Target, profilin from a Thorarchaeota archaeon: MESAIDNAWKALYFNNSKFQAFAVSAGSKIIWQTSNWNLVNGIEEIDHSMRSGADISLDGTEYGTVIREKHRYAGTAPDGKGHLLMAQIVGDTWVIAWVEESAIPALALVDLEMAAIGLKGAV

Starting nanobody, numbered sequentially along the chain: EVQLQASGGGFVQPGGSLRLSCAASGYTFSSYDMGWFRQAPGKEREFVSAIFRIGGGGTYYADSVKGRFTISRDNSKNTVYLQMNSLRAEDTATYYCAPFMPSPTYDFADYVLYWGQGTQVTVSS

All structures and binding changes described here were computed predictions, not measurements.

## Variant 1: F52Q

Carrying F52Q, the binder formed a predicted interaction with the target that roughly matched that of the starting sequence. F52, in CDR2, had rested against the target loop residues S35 and N36. Glutamine kept only the N36 contact, and the binder's nearby I54 lost its contacts with target N36 and W37. A fairly long polar side chain could apparently stand in for the aromatic ring here, but it brought no advantage, and F52 was kept.

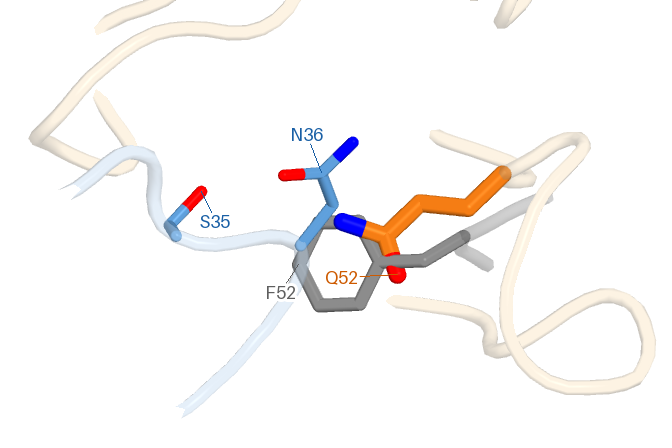
F52Q beside target S35 and N36, with the old side chain in gray, the new one in orange and target residues in blue. These views use one predicted model apiece and draw its polar contacts as dashes; the discussion ignores those that don't recur across predictions.

## Variant 2: Y32F

Y32F was evaluated next, and this binder was predicted to bind about as strongly as the parent sequence. Y32, in CDR1, only grazed Y13 on a target helix, and phenylalanine did the same. The mutation removed just the hydroxyl group, which seemed to contribute little in this pose. The parent sequence stayed unchanged.

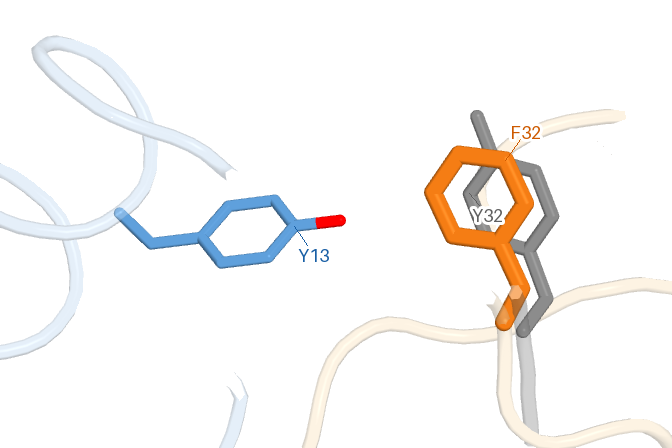
Y32F shown with target Y13.

## Variant 3: M101L

The predicted consequence of M101L was weakened binding. M101, in CDR3, had lain against W9, K10, Y13 and F14, a largely aromatic patch on the target helix. With leucine, the complex could not be modelled reliably, so no new contacts could be assigned. Leucine is similarly hydrophobic but branched and shorter, and it may have fitted the patch less well than the flexible methionine chain. M101 was retained.

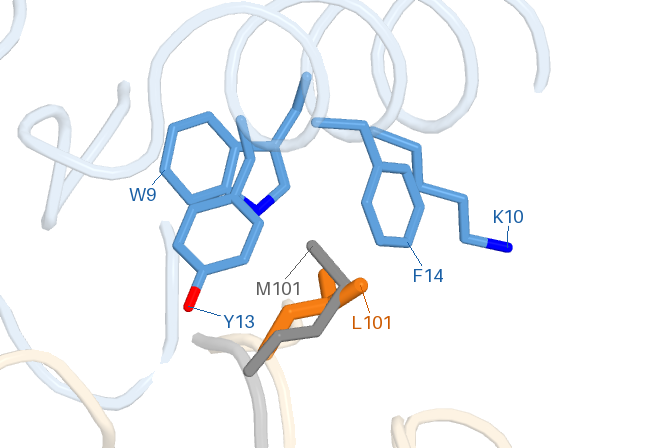
M101L shown with target W9, K10, Y13 and F14.

## Variant 4: G55N

Within the binder, the G55N change increased predicted affinity for the target. G55, in CDR2, had made no consistent contact, whereas asparagine reached just far enough to brush the target loop residue K81. Elsewhere, the backbone of binder S31 gained a hydrogen bond to target Q20. The light K81 contact alone seemed too small to explain the gain, so a shift in how the loops sat on the target may have contributed. G55N was carried forward into the parent sequence.

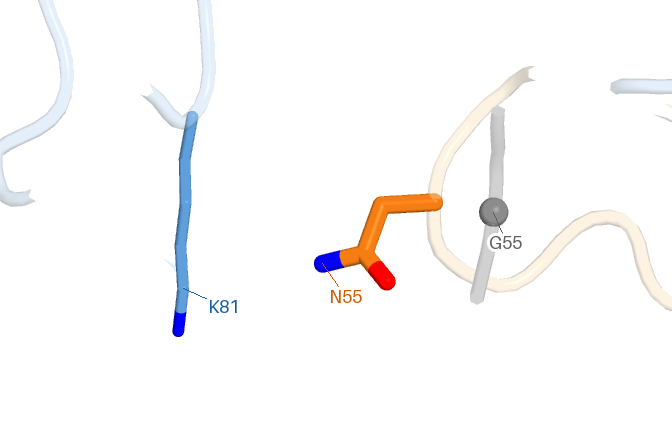
G55N near target K81, with the previous binder superimposed on the new pose.

## Variant 5: R53G

Computationally, the binder carrying R53G bound far more favorably than the parent sequence. R53, in CDR2, had leaned on target Q20 and formed a salt bridge with target E100, and glycine made no lasting contact in their place. Binder S31 lost its backbone hydrogen bond to Q20 and settled against E100, while binder D33 gained close contact with target N36. Binder Y111 lost both its hydrogen bond to target D6 and its contact with K10.

These exchanges did not by themselves account for so large a gain. One possibility was that the bulky arginine had hindered the seating of CDR1 and CDR2, or that glycine allowed a better backbone conformation. A salt bridge had evidently been no guarantee that the residue was helping. R53G joined G55N in the parent sequence.

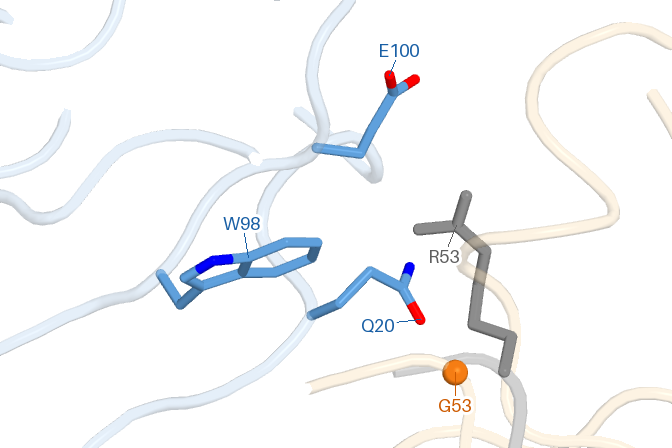
R53G shown with target Q20, W98 and E100.

## Variant 6: M101L

The M101L substitution, now made in the parent sequence containing R53G and G55N, sharply reduced predicted affinity for the target. Leucine kept methionine's contacts with target W9, K10 and Y13 but no longer reached F14. Binder L113 picked up a contact with F14, which did not make up the loss. Leucine had now fared poorly in two backgrounds, suggesting that this patch needed the reach and shape of methionine as well as its hydrophobicity. M101 stayed.

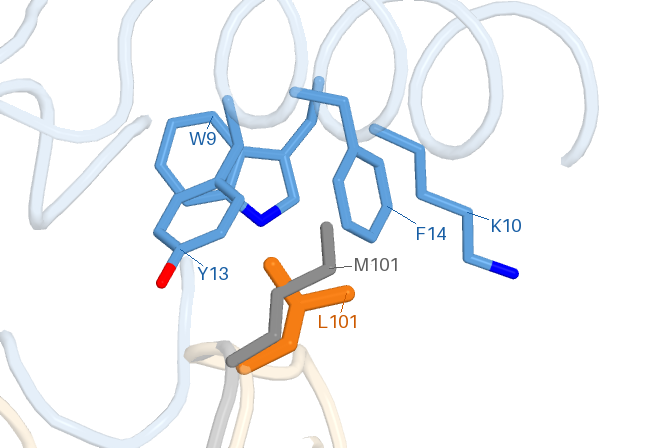
M101L in the updated binder, shown with target W9, K10, Y13 and F14.

## Variant 7: S31N

With S31N, the binder's modelled interaction with the target was weaker than that of the parent sequence. S31, in CDR1, had sat against target E100. Asparagine kept that contact, added a hydrogen bond to E100 and also touched target W98. The added contacts did not explain the decline, although a larger side chain may have been awkward to accommodate so close to the target. The mutation was dropped.

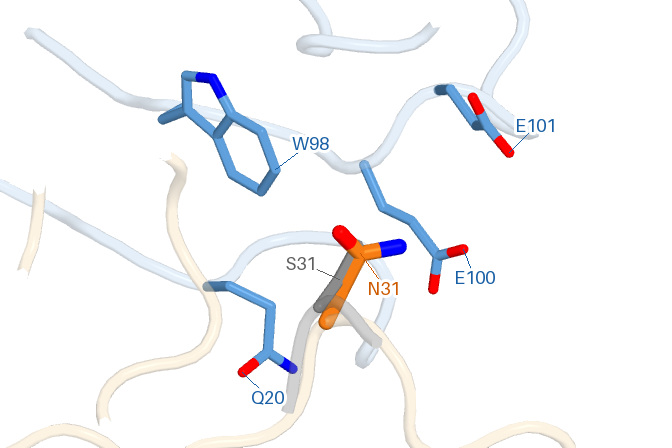
S31N shown with target Q20, W98, E100 and E101.

## Variant 8: Y106D

On evaluation, the Y106D binder was predicted to bind more weakly than the parent sequence. Y106, in CDR3, had covered target S35, whereas aspartate made no persistent contact with the target. Exchanging a broad ring for a short, charged group probably left this part of the target loop less well covered. Y106 was kept.

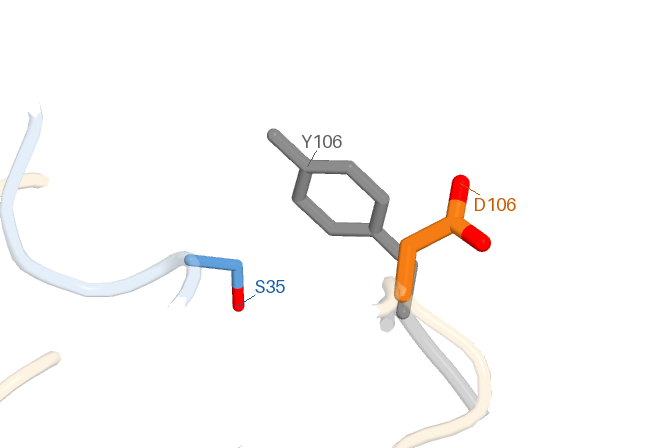
Y106D shown with target S35.

## Variant 9: F52T

The computed consequence of F52T was greatly weakened binding. In the current parent sequence, F52 contacted only target N36. Threonine also contacted N36, and binder Y60 gained a hydrogen bond to the backbone of target S35, so no missing partner explained the drop. Since the longer glutamine had been tolerated, albeit in the starting sequence, the short, branched threonine may have filled too little of the space beside the loop. F52 was retained.

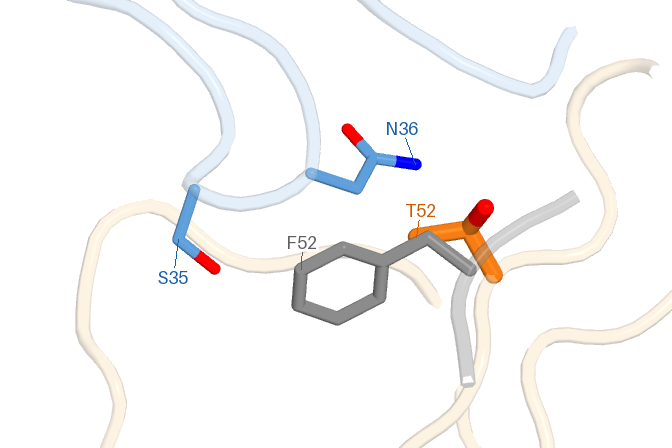
F52T shown with target S35 and N36.

## Variant 10: S31L

The S31L change decreased the binder's predicted affinity for the target. Leucine lay against target E100, as serine had, but the contacts elsewhere shifted. Binder N55 gained a hydrogen bond to the backbone of target N36, and binder Y111 recovered its hydrogen bond to D6 and its contact with K10. Binder T105 lost a backbone hydrogen bond to target S35. A polar and a hydrophobic replacement had now both done worse than serine, which pointed toward size as the shared problem. The parent sequence kept S31.

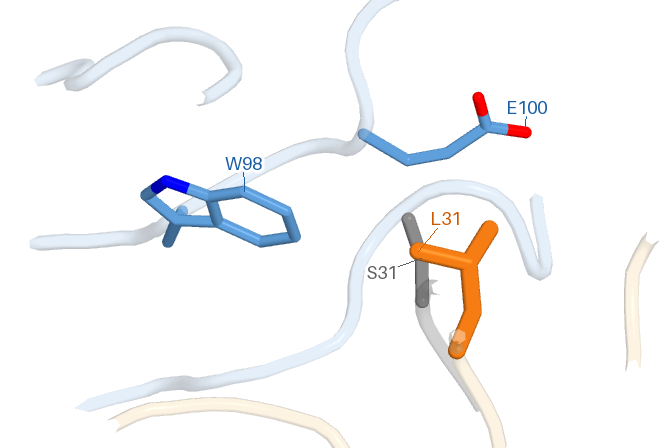
S31L shown with target W98 and E100.

## Variant 11: F52D

In the computed complex, the binder carrying F52D bound far less favorably than the parent sequence. Aspartate still touched target N36, but binder D33 lost both its hydrogen bond and its close contact with that residue, and binder S31 came away from target E100. Binder Y111 again regained target D6 and K10, without rescuing the result. Aspartate is short, like threonine, and its negative charge may also have disturbed D33, a second carboxylate at the same target residue. The mutation was not kept.

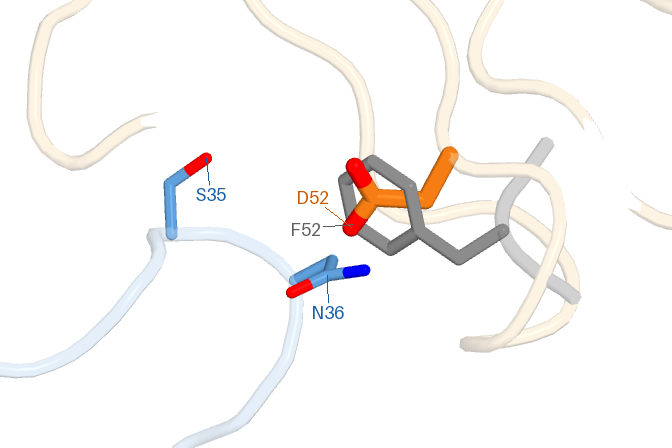
F52D shown with target S35 and N36.

## Variant 12: S103G

The S103G substitution was about neutral with respect to predicted affinity. S103, in CDR3, had used its backbone to hydrogen-bond with target S35, including a link between the two main chains. Glycine preserved these bonds, and binder Y32 gained a hydrogen bond to target S17. The serine side chain appeared dispensable, as expected where the main chain does the binding. With no clear gain, S103 remained.

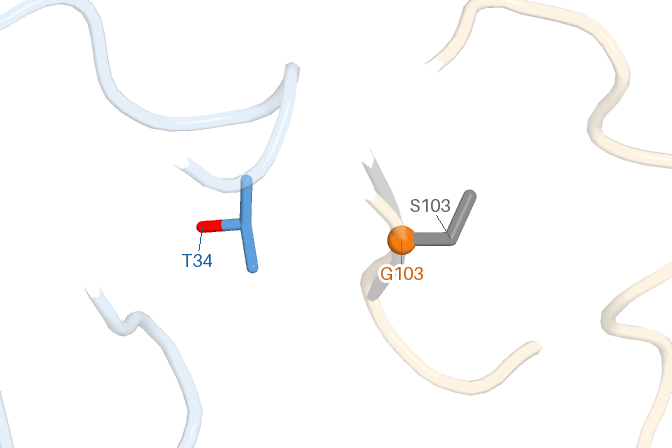
S103G shown with target T34.

## Variant 13: F108L

Carrying F108L, the binder made a weaker predicted interaction with the target than the parent sequence did. F108, in CDR3, was only in marginal contact with target S35, and so was leucine. Binder N55 and Y106 gained hydrogen bonds to the backbones of target D59 and S35, respectively. These contacts offered no explanation for the loss, though the ring may have helped support the shape of CDR3. F108 was kept.

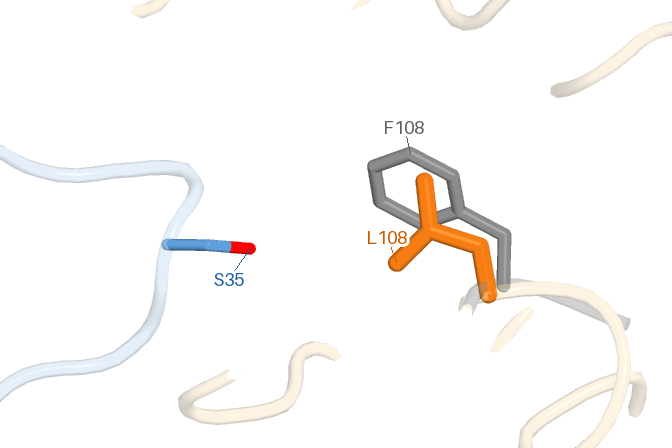
F108L shown with target S35.

## Variant 14: S31R

When S31R was evaluated, the binder was predicted to bind more weakly than the parent sequence. Arginine rested against target E100, as serine had, but formed no salt bridge despite its opposite charge. Asparagine, leucine and arginine differ widely in chemistry, yet all are larger than serine and all fared worse. The simplest inference was that this position suited a small side chain, and S31 stayed.

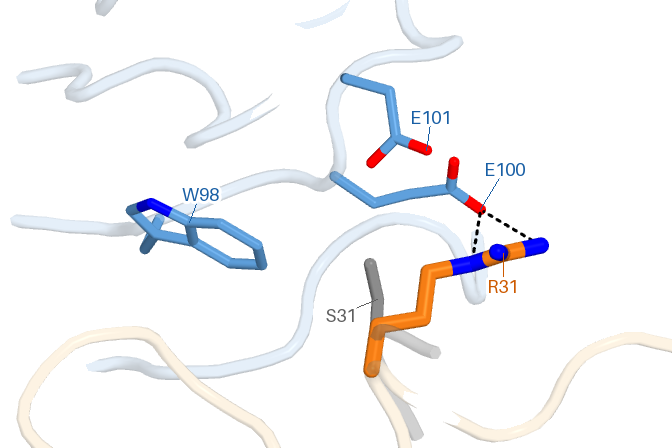
S31R shown with target W98, E100 and E101.

## Variant 15: Y32R

The modelled consequence of Y32R was strengthened binding. In the current parent sequence, Y32 lay against target Q20. Arginine kept that contact and added a salt bridge to target E100, engaging the same two residues that R53 had at the start. The near-neutral Y32F result had suggested that the hydroxyl mattered little, and the gain here plausibly came from the new charge pair. Position 32 seemed to offer arginine a better approach to E100 than position 31 or 53. Y32R was carried forward.

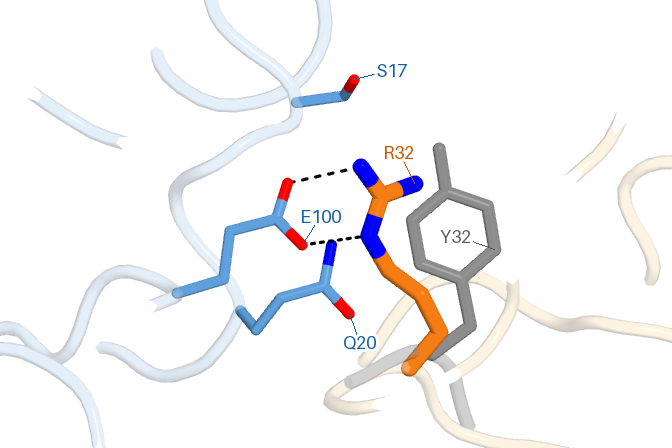
Y32R shown with target S17, Q20 and E100.

## Variant 16: F52S

Introducing F52S lowered the binder's predicted affinity for the target. Serine only skimmed target N36, where phenylalanine had made firm contact. Binder R32 lost its Q20 contact and its E100 salt bridge, and instead hydrogen-bonded to target Y13, while binder I54 moved against Q20 and N36. As with threonine and aspartate, a short side chain seemed to leave the space beside N36 underfilled, here with effects reaching into CDR1. F52 was retained.

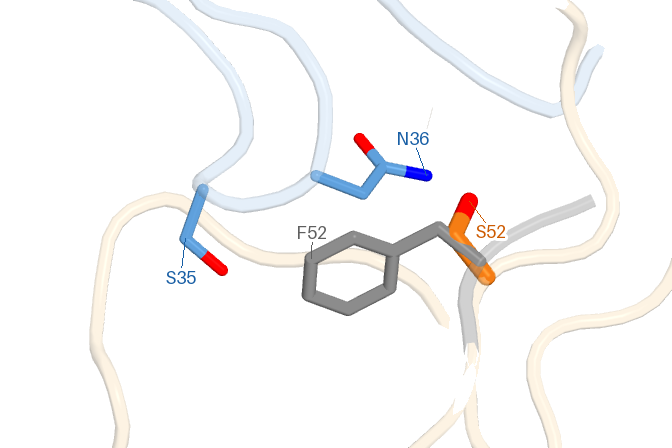
F52S shown with target S35 and N36.

## Final sequence and what the predictions favored

The best design overall was variant 15, which combined Y32R, R53G and G55N. It had a confidently modelled interface and was predicted to bind far more strongly than the starting nanobody.

Final sequence: EVQLQASGGGFVQPGGSLRLSCAASGYTFSSRDMGWFRQAPGKEREFVSAIFGINGGGTYYADSVKGRFTISRDNSKNTVYLQMNSLRAEDTATYYCAPFMPSPTYDFADYVLYWGQGTQVTVSS

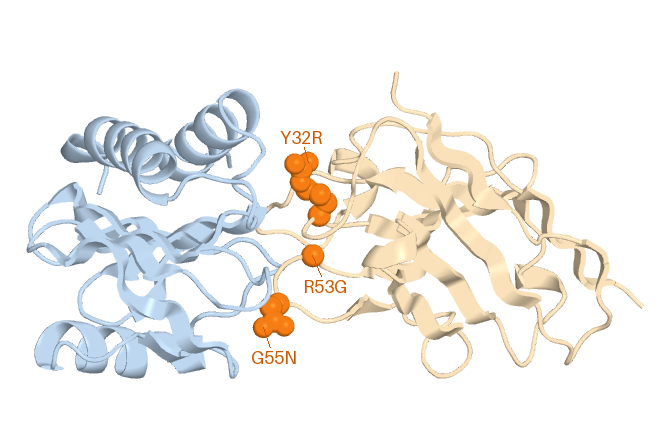
The whole final complex, with the target in pale blue, the binder in pale orange and the side chains that differ from the start as orange spheres.

On the target helix, the predictions favored a long, flexible hydrophobic side chain at binder position 101, where methionine spanned W9, K10, Y13 and F14 and leucine fell short. Binder P102, which was never varied, bridged W9, Y13, Q20, T34 and N36. Target S35 was held by backbone hydrogen bonds from binder positions 103 and 105, with either serine or glycine acceptable at 103. The aromatic Y106 and F108 were preferred over aspartate and leucine, respectively.

Around target N36, the predictions favored keeping the hydrogen bond from binder D33 and a sizeable side chain at position 52. Phenylalanine served there, and glutamine was comparable in the starting background. Near target Q20, W98 and E100, they favored a small serine at binder position 31, a salt-bridging arginine at 32 and glycine at 53. Binder I54 covered target W37 and W98, while asparagine at 55 hydrogen-bonded to T61 and rested against K81 in the final model.

The changes to avoid were short side chains at 52, larger ones at 31, arginine at 53 and leucine at 101. Extra hydrogen bonds were a poor guide on their own, since several variants gained them while losing predicted affinity.